Q: How does a small protein grip a site where strands and loops mix greasy side chains with charges and backbone groups that water already satisfies? The target is the ATP synthase epsilon chain from Desulfurella, and the binder is a 63-residue minibinder.

Target sequence: MEKINCTIVTPEKLIVSKEVDQVIAPGIVGEFGVLPNHVPFISILDVGVVKLFYDNLQDKYVVAGGYLEFDNNVANILCDEVFTKDNVTKEEANKALSELESKLNEEKPNTSEYENINKDLLKYKYILNVLFEGEK

Starting binder: MSFDEITRRFADEEKKRLPDGKIAGAMLFRDGDEIKVDFSPNSGISEETKEKLEKFLEELQSQ

Co-folded model of the target and the binder:
């Protein structure tokens, strides 16, 4: 049975290294799922969710700023930031979201700072909706 | 049906339909409201098999 060797790293550390059946990732042109033996490629990743499927289980990672390299059944995912249930809490994400919403109200639209705040908002929305789904 | 579930079901069907347990090197991707598949050019699977897998994917989404 063929597998993909998947790593997810940030500049600071290795987040995960695991053999998986498939990788779903948030490409900038749309969500995609790669299966074993795909030809080599590189994809730039949007803010969103990387999903790893293995042994009828699923792990989810919220990612921001990165890319995926695939070659020879190796998927290397390199991201500026990666979040899991183990490195962020629902309380922290809610607090960050509230602070960012306040900052956004103080910034002028169509500036790079405004757009950076919106990207951070989207990141925390993914954290809440994906990692803490069902936790009201 | 979610992208996750469609992708998993497609992977299972791919394994069942390919001879000798070969894997086609597929990538599933969202294109608007549809999920489509792209097969690696060096997979060696027949056009008939590609068409059957593509039809399977369409049927999954029409549930």
């Amino acid at each position: 049975m063929e597998k993909i060797n998947c790593t997810i790293v940030t500049p600071e550390k290795l987040i995960v290294s695991k053999e998986v059946d498939q990788v779903i990732a948030p490409g900038i042109v749309g969500e995609f799922g790669v299966l074993p033996n795909h030809v080599p490629f590189i994809s730039i990743l949007d803010v969103g969710v990387v999903k790893l499927f293995y042994d009828n289980l699923q792990d989810k990672y919220v990612v921001a700023g990165g890319y995926l390299e695939f070659d020879n059944n190796v998927a290397n995912i390199l991201c500026d930031e990666v979040f899991t249930k183990d490195n962020v809490t629902k309380e922290e994400a809610n607090k960050a979201l509230s602070e960012l919403e306040s900052k956004l109200n103080e910034e002028k639209p169509n500036t790079s700072e405004y757009e950076n705040i919106n990207k951070d908002l989207l990141k925390y929305k993914y954290i809440l909706n994906v990692l803490f789904e069902g936790e009201k | 049906m979610s992208f996750d579930e469609i992708t998993r079901r497609f992977a299972d069907e791919e394994k069942k339909r390919l001879p000798d347990g070969k894997i086609a090197g597929a990538m599933l991707f969202r294109d608007g409201d549809e999920i489509k598949v792209d097969f690696s050019p060096n997979s060696g699977i027949s056009e008939e098999t590609k068409e059957k897998l593509e039809k399977f994917l369409e049927e999954l989404q029409s549930q």

A: It has to repay the cost of displacing water with close packing and hydrogen bonds. All structures and binding effects here are computed, not measured. Each variant is made from the parent, the best design so far.

Q: The starting binder has no reliable pose, so its contacts are unknown. True or false: its loop mutation Ser40Ile loosens binding.

A: True, predicted binding is weaker. The pose stays uncertain, so no contact explains why.

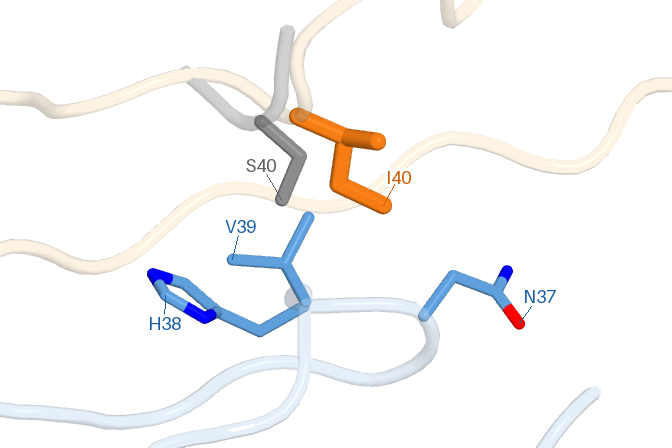
Binder Ser40Ile, old side chain gray and new orange, with target Asn37, His38 and Val39 in blue. Dashes in these pictures mark polar contacts in a single prediction; the discussion ignores those that don't recur across predictions.

Q: Does the Arg8Leu variant, altered in the binder's first helix, lose affinity?

A: No, predicted affinity is preserved. There is still no dependable pose, and the parent stays.

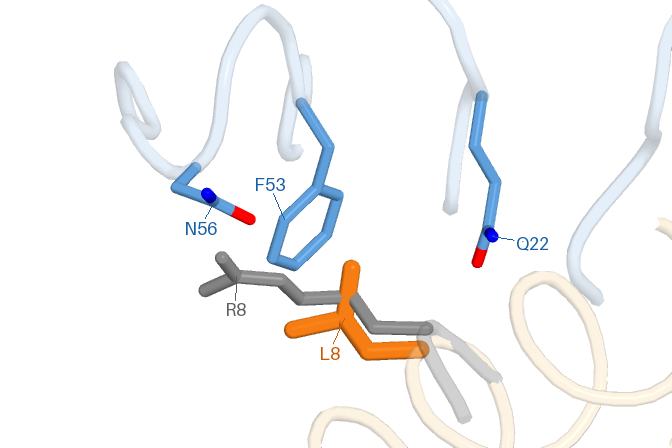
Binder Arg8Leu with target Gln22, Phe53 and Asn56.

Q: What's the verdict on Phe3Gly, in the same helix?

A: Unfavorable: weaker predicted binding. Contacts remain unknown, but glycine removes a large nonpolar surface and may also loosen the helix.

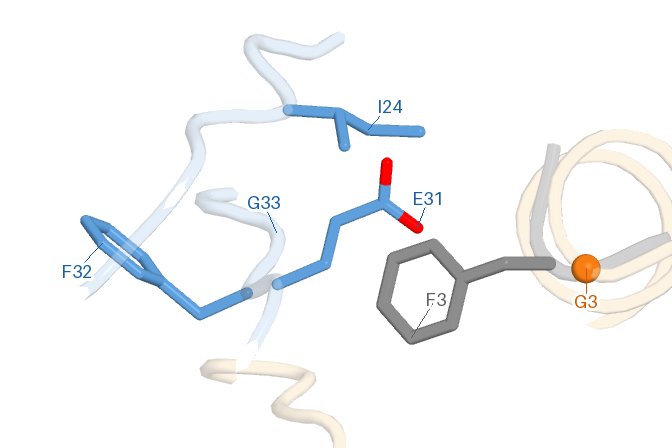
Binder Phe3Gly with target Ile24, Glu31, Phe32 and Gly33.

Q: What does Phe3Asn do to binding?

A: It weakens predicted binding, again without a settled pose. Both replacements remove the aromatic ring, which suggests the ring matters.

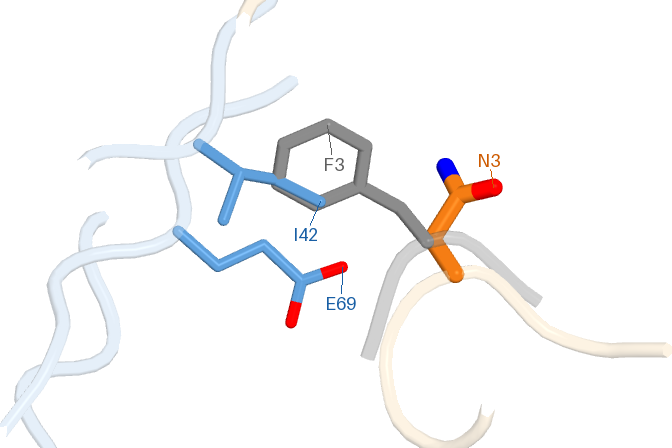
Binder Phe3Asn, the old binder laid onto the new pose, with target Ile42 and Glu69.

Q: True or false: the variant with Thr7Asn, a helical turn along, binds less tightly than the parent.

A: False; modelled binding is roughly equal. Exchanging these small polar residues leaves the pose unresolved, and the mutation is dropped.

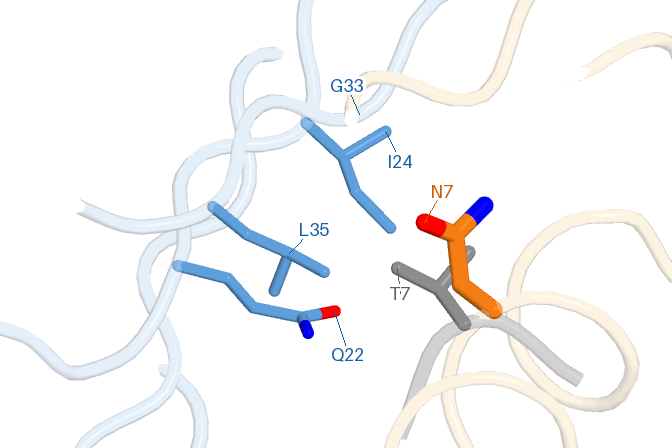
Binder Thr7Asn with target Gln22, Ile24, Gly33 and Leu35.

Q: Does the Arg8His variant lose affinity?

A: No, computed affinity holds. Like leucine, histidine brings no clear pose, so the starting binder remains the parent.

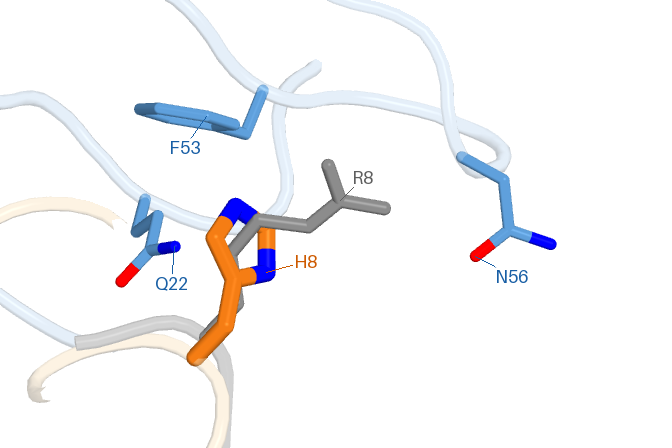
Binder Arg8His with target Gln22, Phe53 and Asn56.

Q: What's the verdict on Ile23Asn, in a binder loop?

A: Favorable: stronger predicted binding. A credible pose appears, with Asn23 against target Pro36. Asparagine may suit this loop's shape better than branched, greasy isoleucine does. This variant becomes the parent.

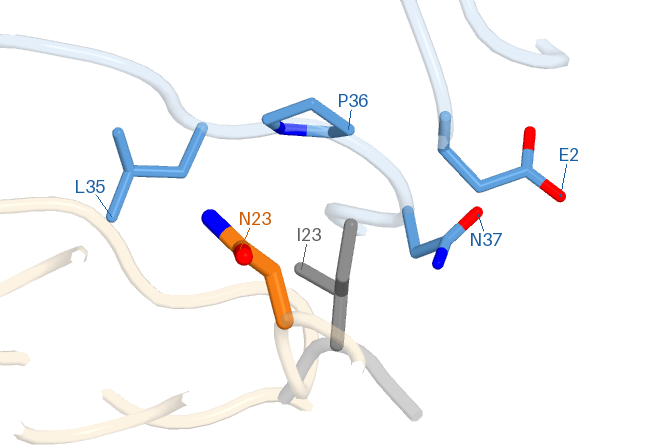
Binder Ile23Asn with target Glu2, Leu35, Pro36 and Asn37.

Q: What does Asn23Pro do, replacing that neighbour of target Pro36?

A: It strengthens predicted binding and is carried forward. Pro23 touches target Glu2 and Pro36, and its backbone hydrogen-bonds to target Asn37. Proline restricts backbone rotation, which may hold the loop in a useful shape.

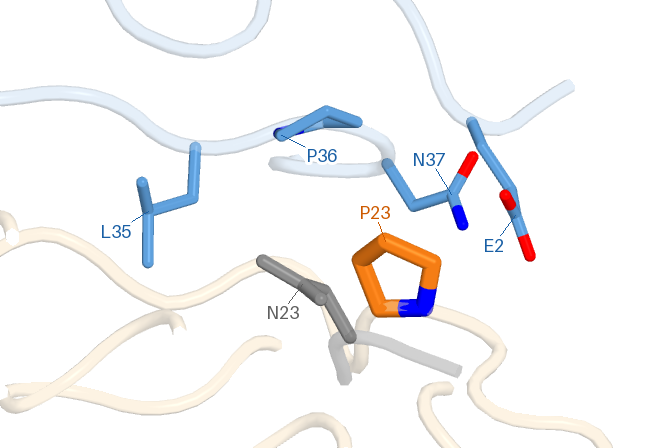
Binder Asn23Pro with target Glu2, Leu35, Pro36 and Asn37.

Q: Asp4, in the binder's first helix, forms a salt bridge with target Lys51, hydrogen-bonds to Gln58 and touches Ile24 and Phe53, but lies near the like charge of Glu31. True or false: Asp4Asn loosens binding.

A: True, predicted binding is far weaker, and the pose becomes unreliable. Asparagine is similar in size but neutral, so the salt bridge probably outweighs any repulsion from target Glu31.

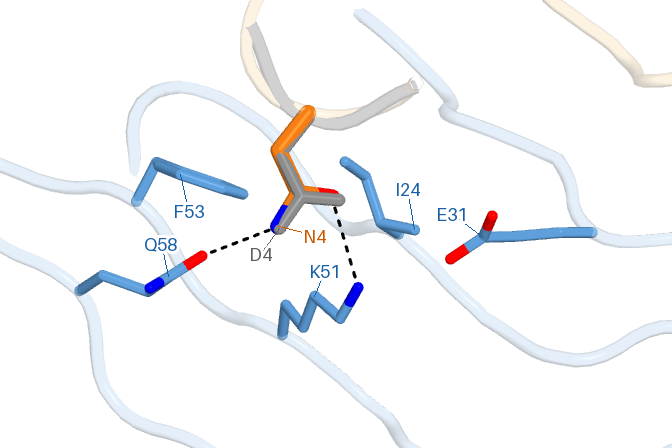
Binder Asp4Asn with target Ile24, Glu31, Lys51, Phe53 and Gln58.

Q: Leu28, in the binder's first strand, pairs backbone to backbone with target Gly33. Does the Leu28Tyr variant lose affinity?

A: Yes, the predicted loss is large, and no trustworthy pose remains. Tyrosine offers the same backbone groups, so its bulkier side chain may obstruct the pairing or disturb the binder's fold.

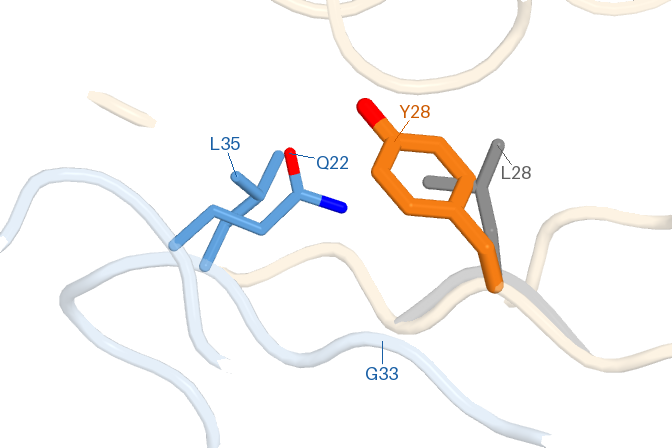
Binder Leu28Tyr with target Gln22, Gly33 and Leu35.

Q: Ala26, on that strand, shares a backbone hydrogen bond with target Leu35. What's the verdict on Ala26Leu?

A: Strongly unfavorable: much weaker computed binding, with no clear pose. There may be room for little more than a methyl group where these backbones meet.

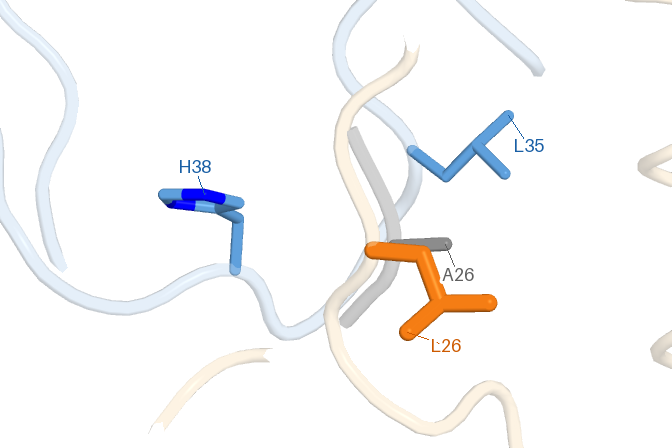
Binder Ala26Leu with target Leu35 and His38.

Q: In the current parent, Phe3 rests against target Ile24, Glu31, Phe32 and Gly33. What does Phe3Asn do here?

A: It greatly weakens predicted binding and leaves the pose uncertain. A short polar amide probably cannot cover this strand surface as the ring does, consistent with both earlier losses at this position.

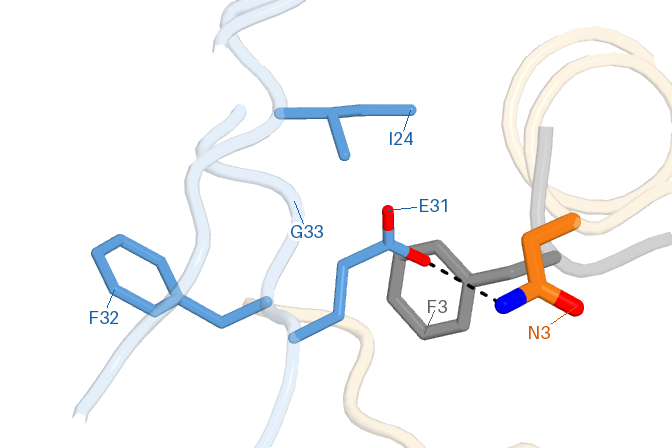
Binder Phe3Asn with target Ile24, Glu31, Phe32 and Gly33.

Q: Binder Thr7 only grazes target Gln22 and Ile24. True or false: the Thr7Phe variant binds less tightly than the parent.

A: False; it is predicted to bind more tightly and becomes the parent. Phe7 spreads across target Gln22, Ile24, Gly33, Val34 and Leu35, although binder Phe10 loses contact with Leu35. The ring seems to fill a largely nonpolar space that threonine and asparagine are too small to cover.

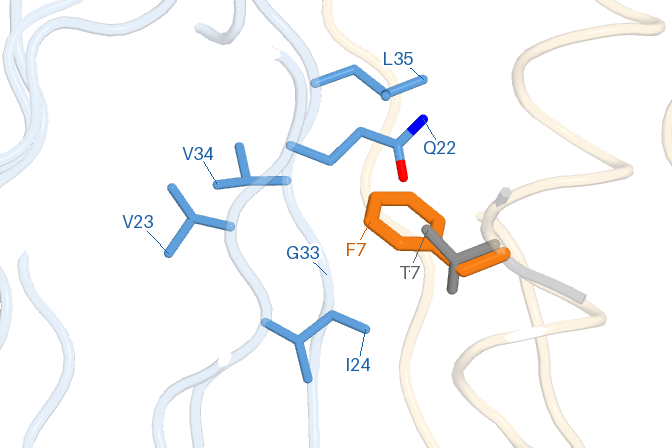
Binder Thr7Phe with target Gln22, Val23, Ile24, Gly33, Val34 and Leu35.

Q: Binder Arg8 just brushes target Gln22. Does Arg8Leu cost affinity in this parent?

A: No, predicted affinity rises, and the mutation is kept. Leu8 meets target Phe53, while binder Asp4 loses its Phe53 contact and its hydrogen bond to target Gln58. Nonpolar packing plausibly repays those losses. The same mutation made no difference earlier, perhaps because the helix must be seated before leucine can help.

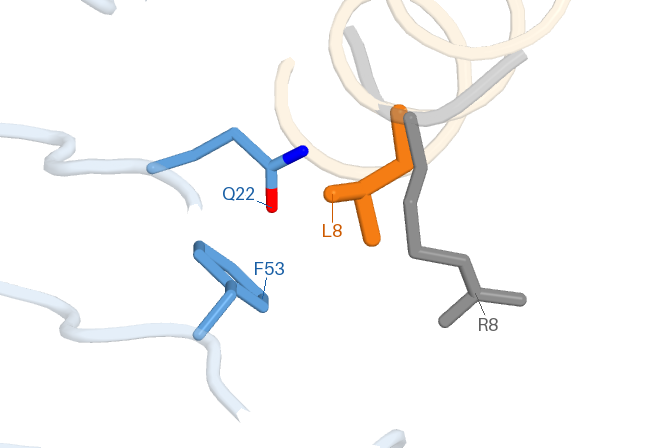
Binder Arg8Leu with target Gln22 and Phe53.

Q: Binder Pro23 now touches target Pro36 and keeps its backbone bond to Asn37. What's the verdict on Pro23Asp?

A: Indifferent: no real predicted change, so proline stays. Asp23 touches and hydrogen-bonds to target Asn37. Binder Gly25 switches its backbone bond from target Pro36 to His38, binder Met27 and Arg30 gain contacts with target Val34 and Gly30 respectively, and binder Ser40 loses its bond to target Val39. These trades appear to cancel. Aspartate, like asparagine and proline, is common in turns.

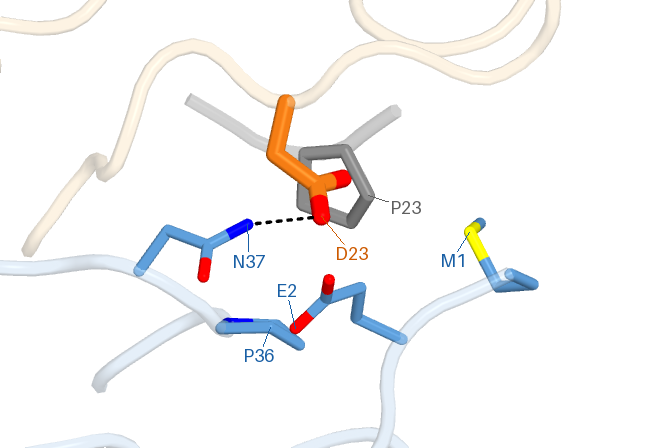
Binder Pro23Asp with target Met1, Glu2, Pro36 and Asn37.

Q: In the parent's loop, Gly25 hydrogen-bonds to the backbone of target Pro36. What does Gly25Tyr do?

A: It sharply weakens modelled binding. Tyr25 lies against target Asn37 and His38, but the backbone bond is gone. Binder Pro23 loses its Pro36 contact and Asn37 hydrogen bond, and binder Lys15 leaves target Met1. The bulky ring probably displaces the loop, and new packing by binder Leu8, Phe10 and Pro23 does not compensate.

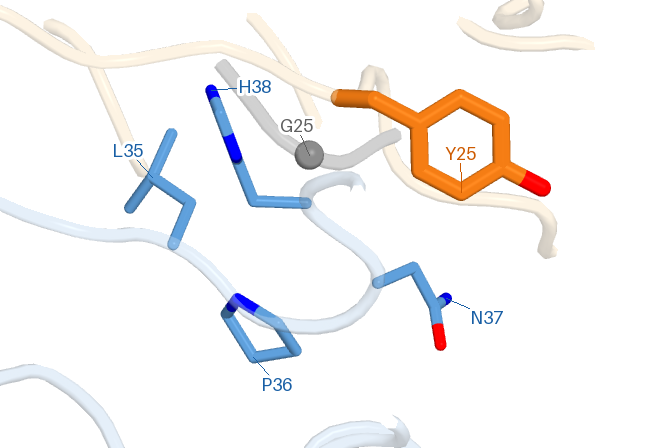
Binder Gly25Tyr with target Leu35, Pro36, Asn37 and His38.

Q: Ala24, in that binder loop, hardly reaches target Pro36 and Asn37. True or false: Ala24Pro loosens binding.

A: True, binding is expected to be weaker. Pro24 only skims target Asn37. Binder Phe10 gains target Leu35, but binder Pro23 trades target Pro36 for Glu2, and binder Gly25 loses its bond to Pro36. A second consecutive proline may stiffen the loop in a less suitable shape.

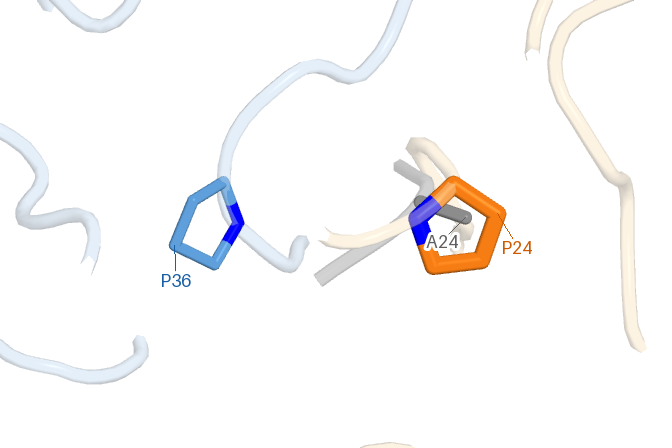
Binder Ala24Pro with target Pro36.

Q: Phe29, on the binder's first strand, sits against target Phe32. Does the Phe29Tyr variant lose affinity?

A: No, predicted affinity is about the same, and the parent stays. Tyr29 keeps that aromatic contact, so the added hydroxyl seems to be tolerated without contributing.

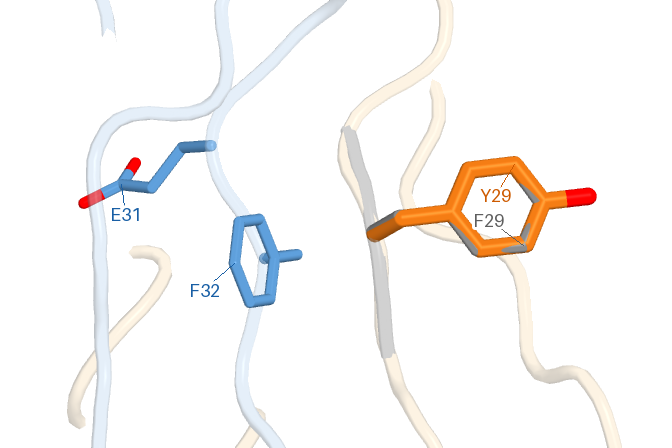
Binder Phe29Tyr with target Glu31 and Phe32.

Q: Which design ranks best overall?

A: The one carrying Thr7Phe, Arg8Leu and Ile23Pro, the proline arriving by way of asparagine. Its predicted binding is far better than the starting binder's, and its interface is modelled with confidence.

Final binder: MSFDEIFLRFADEEKKRLPDGKPAGAMLFRDGDEIKVDFSPNSGISEETKEKLEKFLEELQSQ

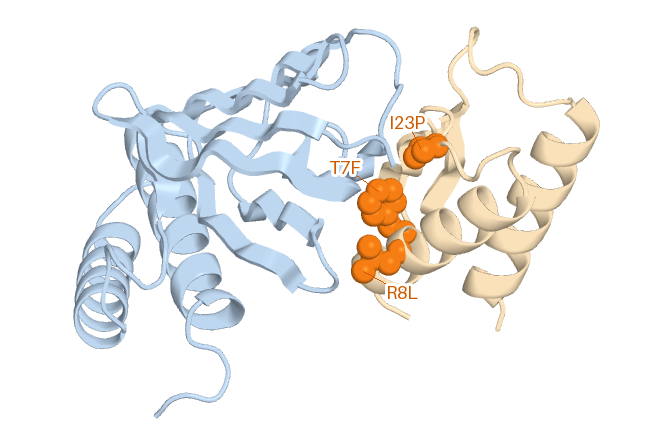
The final complex, target pale blue and binder pale orange, with side chains that differ from the start as orange spheres.

Q: What does this target want from a binder?

A: The predictions favor a helix that lays nonpolar side chains over the target's strands: aromatic rings at binder positions 3 and 7, around target Ile24 and Gly33, and leucine at 8, against target Phe53. They also favor a negative charge at 4, facing target Lys51.

Alongside, binder Ala26, Leu28 and Arg30 pair their backbones with target Leu35, Gly33 and Glu31, and Arg30 adds a salt bridge to Glu31. Binder Met27 and an aromatic ring at 29 cover target Phe32. In the loops, the predictions prefer proline or aspartate at binder position 23, glycine at 25, and serine at 40, which hydrogen-bonds to the backbone of target Val39.

They argue against removing the binder's ring at 3, neutralizing 4, putting proline at 24, or adding bulk at 25, 26 or 28, where the two backbones meet.